Minibinder mutations against an Ahrensia ArsR/SmtB family transcription factor

The binder covered a mostly helical surface of an ArsR/SmtB family transcription factor from Ahrensia, where leucines, methionines and phenylalanines lay among polar and charged side chains. The binder itself had 83 residues, with two helices joined by a loop. All structures and outcomes described here were computed, not measured.

Target sequence: MLSVQREEIEILKSRADEVAGILSLMANSKRLLILCFLADGEASVGKIQDTLGIGQSSLSQHLTKLREGNVVATRRDAQTIYYRLADERIVAMMNALCDTFVKGG

Starting binder: SIEEEIEFLERIAKVLEKLMKEFKEAFKDLKEMLKKEENSKNPNKEKIKMIKRLIKFIKEILKILGKEYKKTKKEIKKLKKKQ

The two are predicted to dock like this:
């Protein structure tokens, strides 16, 4: 019946913890909006703030959480920091959300 | 062992319960944001579309999480009977 070995169980636990961590980072209205916005490409902090209307302190806290969780990544161009989705899995998930619900109306 | 399986599943159940609470709160926040943006003087149509899509997404995630939570609780009960 069960074909899973002890090592395979430990791998599943590790993967479950990783997936749970990503879902917890996504389980916030402001962070979901940020991720949805970044699905179309990178953006500066100012652009995110202006488009989404999120207060500067709140935006900074959420971006820090997303970056520390490896869901977003940064690059610096002179004095401007740009954020982008860091993981192809996150990009694909956010694009699927946008495409599915856009097409369905 | 059965004991190790029960402990793992109980951890999964706790994670699922926490996620459901967090997504329910995000759902409420997004509904408030939608109402506020729709009633503003210069509504941002792109933001409104994003919020509406996220609300639909959260409804589907909560359905999936709820099903997985129930399955996990049932399996825990089944394993505890075998002890």
């Amino acid at each position: 019946m069960l074909s899973v070995q002890r090592e395979e169980i430990e791998i599943l636990k590790s993967r479950a913890d990783e997936v749970a961590g990503i879902l917890s980072l996504m389980a916030n209205s402001k962070r979901l909006l940020i991720l949805c916005f970044l699905a179309d490409g990178e953006a500066s902090v100012g652009k995110i703030q202006d488009t989404l209307g999120i207060g500067q302190s709140s935006l900074s806290q959420h971006l820090t959480k997303l970056r520390e969780g490896n869901v977003v990544a940064t690059r610096r161009d002179a004095q401007t920091i740009y954020y982008r989705l860091a993981d192809e899995r996150i990009v694909a998930m956010m694009n699927a959300l946008c495409d599915t619900f856009v097409k369905g109306g | 062992s059965i004991e190790e399986e029960i402990e793992f599943l109980e951890r999964i159940a706790k994670v699922l319960e926490k996620l459901m609470k967090e997504f329910k709160e995000a759902f409420k926040d997004l509904k408030e944001m939608l109402k506020k943006e729709e009633n503003s003087k210069n509504p941002n149509k792109e933001k409104i579309k994003m919020i509406k899509r996220l609300i639909k997404f959260i409804k589907e995630i909560l359905k999936i999480l709820g099903k997985e939570y129930k399955k996990t609780k049932k399996e825990i009960k089944k394993l505890k009977k075998k002890q």

A script chose the mutations. Each candidate was built on the best design so far, initially the starting binder, and compared with it. Mutations always refer to the binder.

Candidate 1. A26L made the modelled interface deteriorate sharply. In the binder's first helix, A26 had rested against target N28 and S29, but with leucine the complex could not be modelled with confidence. The larger, branched side chain probably needed more room than this close approach allowed.

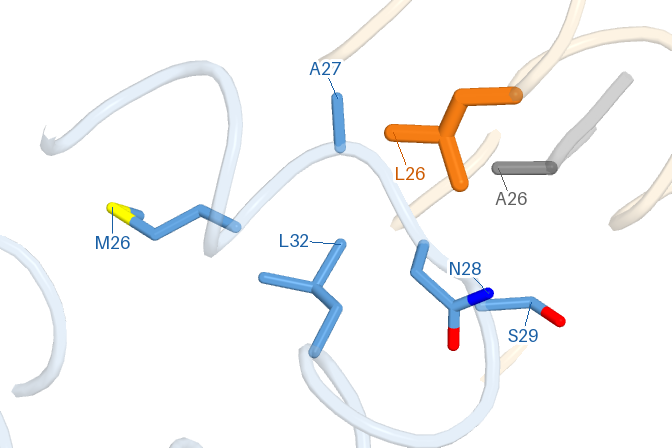
A26L is shown near target A27, N28 and S29, with the old side chain in gray, the new one in orange and target residues in blue. Each close-up shows one of several predicted models, with close polar atoms joined by dashes; the text follows the consensus of the predictions, so the two can differ.

Candidate 2. With L19K, predicted affinity fell steeply. Binder L19, also in the first helix, had lain against target L23 and S24, and the lysine variant had no reliable binding pose. A likely explanation was the cost of pressing a charged group against a leucine, away from water.

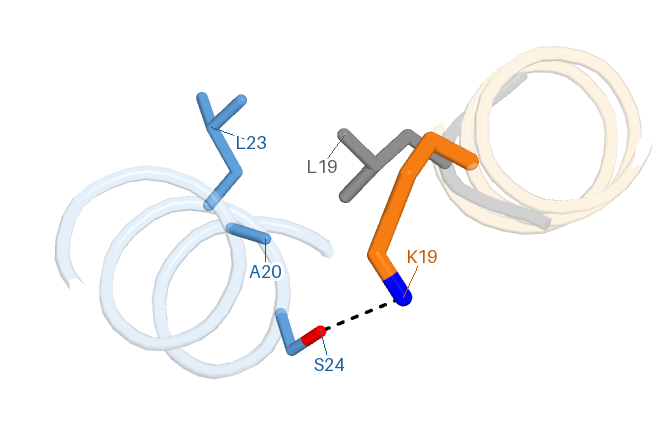
L19K is shown beside target A20, L23 and S24.

Candidate 3. R11Q+L19M underperformed in silico. In the first helix, binder R11 had formed a salt bridge with target D17, whereas glutamine only grazed target K13. Methionine preserved the contacts of position 19 with target L23 and S24. Elsewhere, binder F8 and V15 reached target L12 and A20, respectively, but binder N44 lost its hydrogen bond to the target T51 backbone and binder M50 left target F37. Neither mutation could be blamed individually.

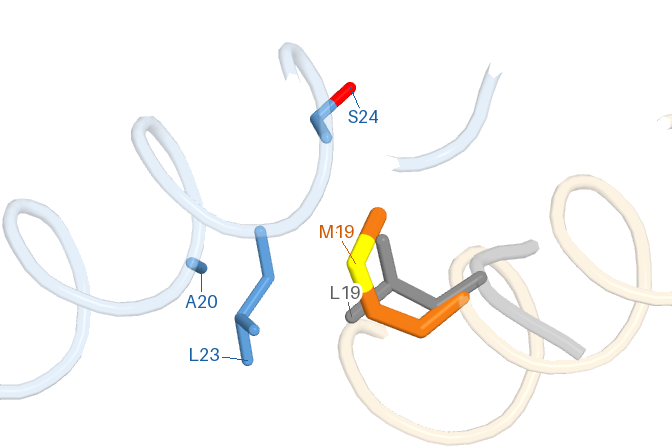
L19M is shown beside target A20, L23 and S24.

Candidate 4. The predicted effect of A26N was strongly negative. The snug contact of alanine with target N28 and S29 gave way to an uncertain placement of the binder. Since polar asparagine fared as poorly as nonpolar leucine, size seemed a more likely constraint than polarity.

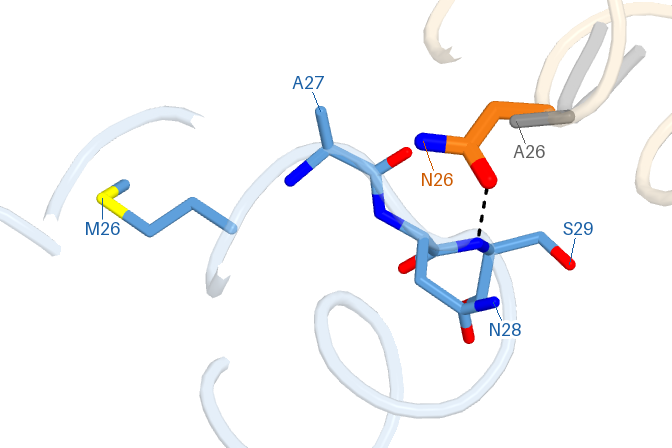
A26N is shown next to target A27, N28 and S29.

Candidate 5. F23Y left predicted affinity about the same. Binder F23, in the first helix, had packed against target M26 and A27. Tyrosine retained both, added contact with target L23 and formed a hydrogen bond to that residue's backbone. The new bond may only have repaid the cost of taking a hydroxyl out of water. The mutation was not kept.

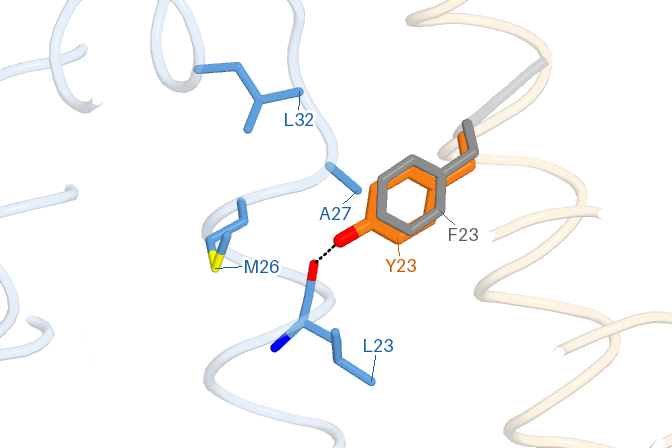
F23Y is shown among target L23, M26 and A27.

Candidate 6. For M50I, the modelled interface deteriorated. In the second helix, binder M50 had touched target C36 and F37. Isoleucine kept C36 but exchanged F37 for target L33, and binder F23 lost contact with target M26. Both side chains are hydrophobic, so the longer, more flexible methionine probably just fitted this spot better.

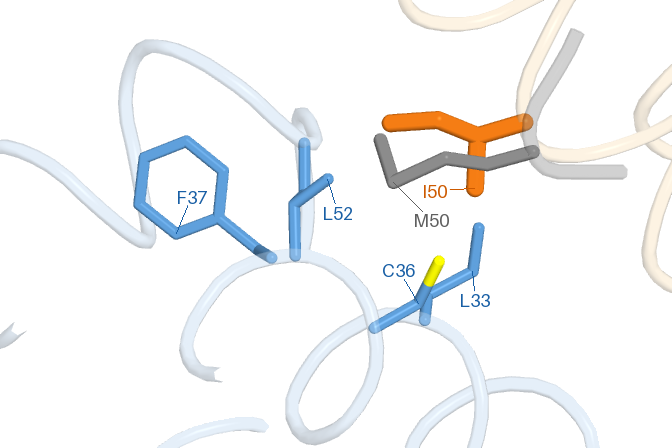
M50I is shown with target L33, C36 and F37.

Candidate 7. L30E underperformed by a wide margin in silico. Binder L30, in the first helix, had covered target S29 and L33, and with glutamate no dependable pose emerged. As at position 19, the result suggested that a charge was a poor replacement for a leucine facing another leucine.

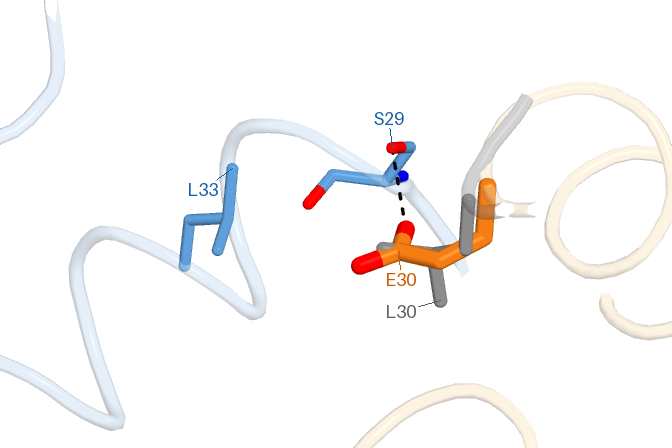
L30E is shown opposite target S29 and L33.

Candidate 8. With R53I, predicted affinity rose. The arginine, in the second helix, had leaned on target V102. Isoleucine instead settled against target L97 and F101, while binder F8 gained contact with target L12. A compact nonpolar side chain plausibly suited this hydrophobic patch better than a long charged one. This candidate became the best design so far, and R53I was carried forward.

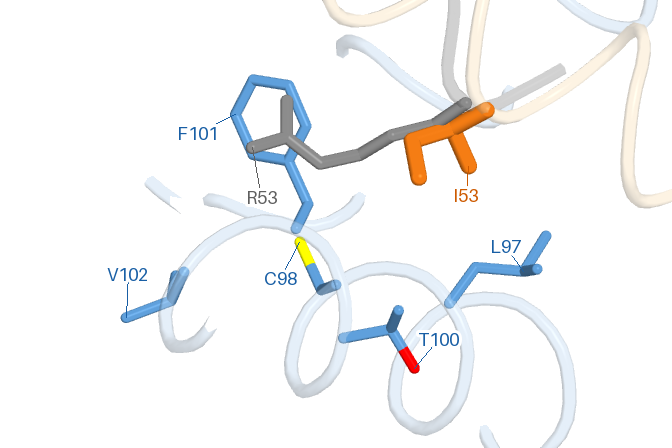
R53I is shown near target L97, F101 and V102.

Candidate 9. D29R+K47R had a strongly negative predicted effect. Position 29, in the first helix, only brushed target S29 with either side chain. In the second helix, binder K47 had lain along target L52 and hydrogen-bonded to its backbone. Arginine still touched L52 but bonded to the target T51 backbone instead, and binder N44 lost its own bond there. Binder E60 also met target F101. Disturbed hydrogen bonding around the binder's loop may have contributed, although the two mutations were not tested separately.

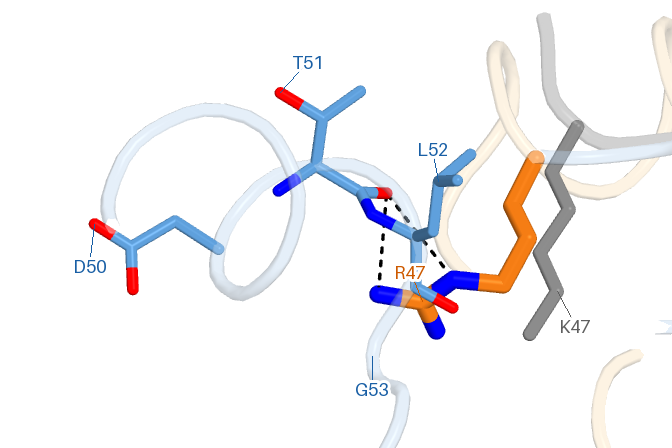
K47R is shown beside target T51, L52 and G53.

Candidate 10. L16Y lowered predicted affinity. Neither leucine nor tyrosine at this first-helix position made lasting contact with the target. The differences lay in the other helix, where binder I53 lost target F101 while binder F57 and E60 gained it. The larger ring may have shifted the binder's helices against each other, but the contacts offered no direct explanation.

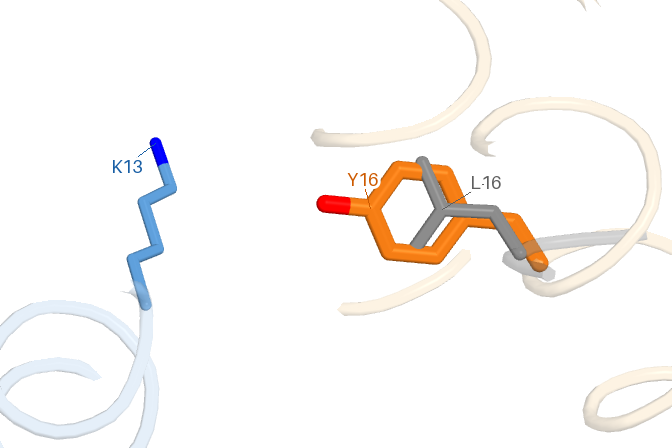
L16Y is shown with target K13.

Candidate 11. Under R11I+F23Y, the modelled interface deteriorated greatly. Position 11 traded its salt bridge with target D17 for packing against target K13. Tyrosine at 23 again added contact with target L23 and a bond to its backbone. Binder L30 lost target L33, which binder I51 now touched. F23Y alone had been neutral before R53I was adopted, so suspicion fell on R11I or the combination, without settling the cause.

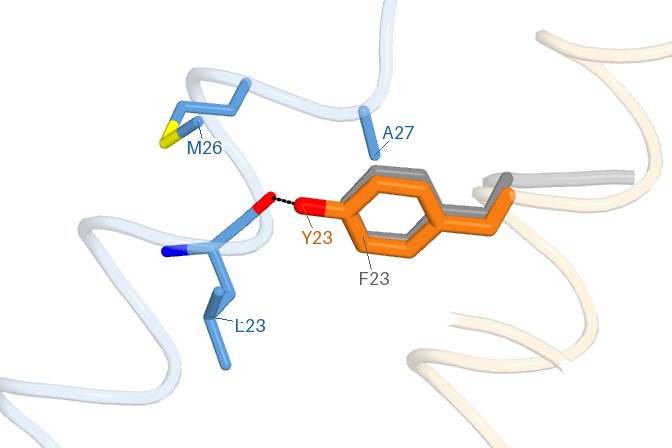
F23Y is shown against target L23, M26 and A27.

Candidate 12. E4I+R11V performed about as well in silico as the best design so far. Near the start of the first helix, binder E4 gave up a salt bridge with target R6, and isoleucine packed against target I9. Valine at 11 lost the bridge to target D17 and found no stable partner. Meanwhile, the binder S1 backbone hydrogen-bonded to target Q5, and binder E7 paired with target K13. These gains may have offset the losses. Neither mutation was kept.

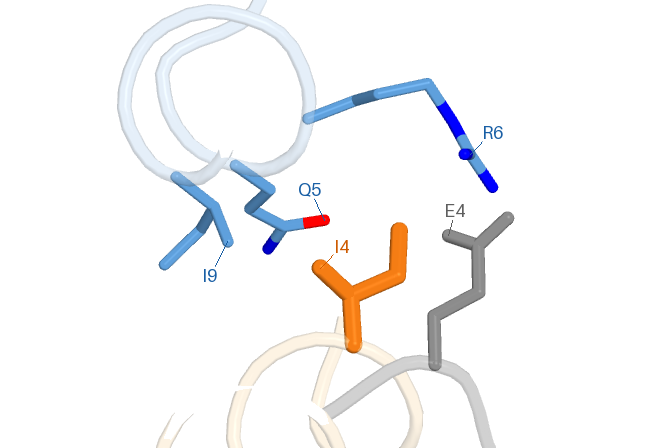
E4I is shown near target Q5, R6 and I9.

Candidate 13. Predicted affinity dropped sharply with E5K+L54R. Binder E5, in the first helix, had only skimmed target Q5, whereas binder L54, in the second, had nestled among target L32, L33 and C36. The variant could not be placed reliably on the target. Putting arginine into that nonpolar cluster was the more plausible cause, though E5K could not be excluded.

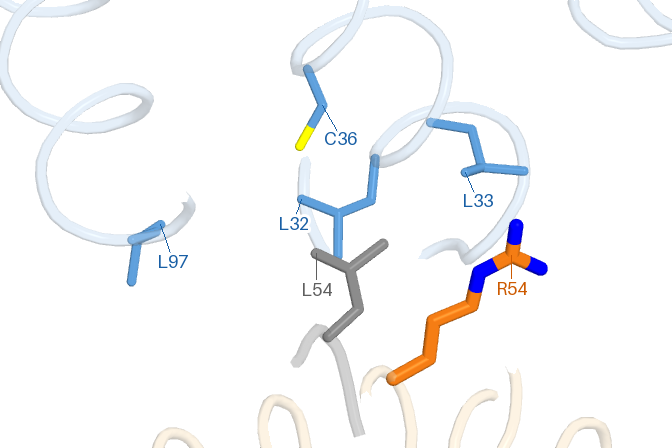
L54R is shown among target L32, L33 and C36.

Candidate 14. E5V+R11D improved the modelled interface. Valine at 5 kept the faint contact with target Q5 and also lightly touched target I9. Aspartate at 11 had no persistent contact, so the salt bridge to target D17 was gone. These small changes did not explain the gain or reveal which mutation supplied it, but they indicated that the bridge was dispensable here. Both mutations joined R53I in the best design so far.

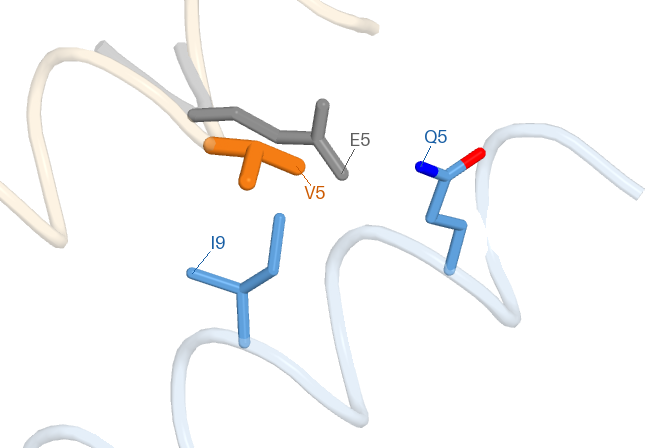
E5V is shown beside target Q5 and I9.

Candidate 15. The predicted effect of E4D was neutral. Aspartate maintained the salt bridge that glutamate had made with target R6, suggesting that either length of acidic side chain could reach it. The binder retained E4.

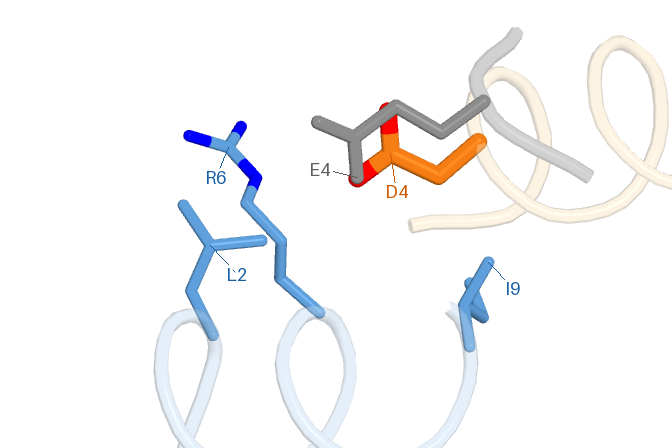
E4D is shown with target L2, R6 and I9.

Candidate 16. N42T left the modelled interface essentially unchanged. This position lay in the binder's loop, and neither asparagine nor threonine engaged the target consistently. Exchanging small polar residues there apparently mattered little, and the mutation was not adopted.

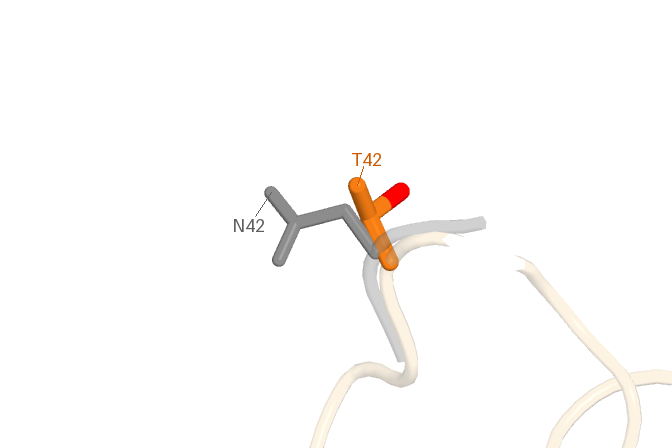
N42T is shown with no target residue close enough to be drawn.

Candidate 17. With I51E, predicted affinity held roughly steady. Both side chains at this second-helix position made only glancing contact with target L33. Unlike glutamate at 30, this one could probably keep its charge in water at the rim of the interface. The binder retained I51.

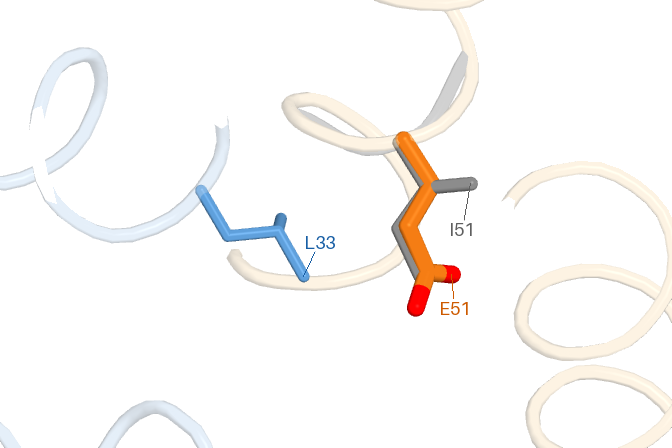
I51E is shown near target L33.

Candidate 18. K49W+F57I underperformed heavily in silico. Both positions lay in the second helix. Binder K49 had made no regular target contact, and tryptophan reached target V102. Binder F57 had spanned target M26, L32, M93 and L97, but isoleucine kept only L97 and picked up target F101. Binder F23 also lost target L23. The smaller side chain probably left a hydrophobic pocket underfilled, although the tryptophan may have shared responsibility.

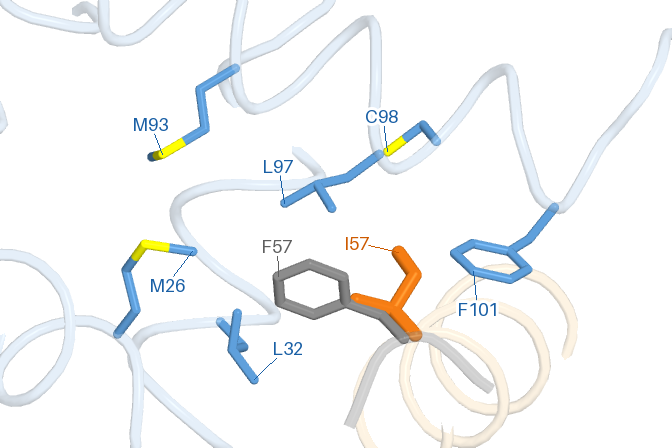
F57I is shown among target M26, L32, M93, L97 and F101.

The best design overall was candidate 14, carrying E5V+R11D+R53I. It far outperformed the starting binder in silico, and its interface was modelled with confidence.

Final binder: SIEEVIEFLEDIAKVLEKLMKEFKEAFKDLKEMLKKEENSKNPNKEKIKMIKILIKFIKEILKILGKEYKKTKKEIKKLKKKQ

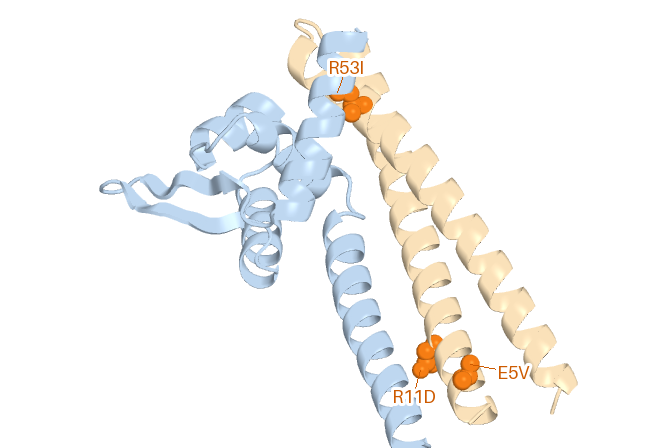
The whole final complex is shown with the target in pale blue, the binder in pale orange and the side chains that differ from the start as orange spheres.

Against this target, the predictions favored a hydrophobic core supplied by both binder helices. In the first, L19 covered target L23, L30 covered target L33, and phenylalanine or tyrosine at 23 met target M26 and A27. Position 26, against target N28, did best as a small alanine. In the second, the predictions favored methionine at 50 for target C36 and F37, and isoleucine at 53 for target L97 and F101. They also supported keeping L54 against target L32, L33 and C36, and aromatic F57 against target M26, L32, M93 and L97, though these were changed only in pairs.

At the edges, the favored design kept backbone hydrogen bonds from binder N44 and K47 to target T51 and L52, and an acid at 4 facing target R6. It carried V5 and D11 together and needed no salt bridge to target D17, while positions 42 and 51 tolerated the substitutions tried. The predictions argued against larger side chains at 26, tyrosine at 16, isoleucine at 50, and charges at 19, 30 and probably 54.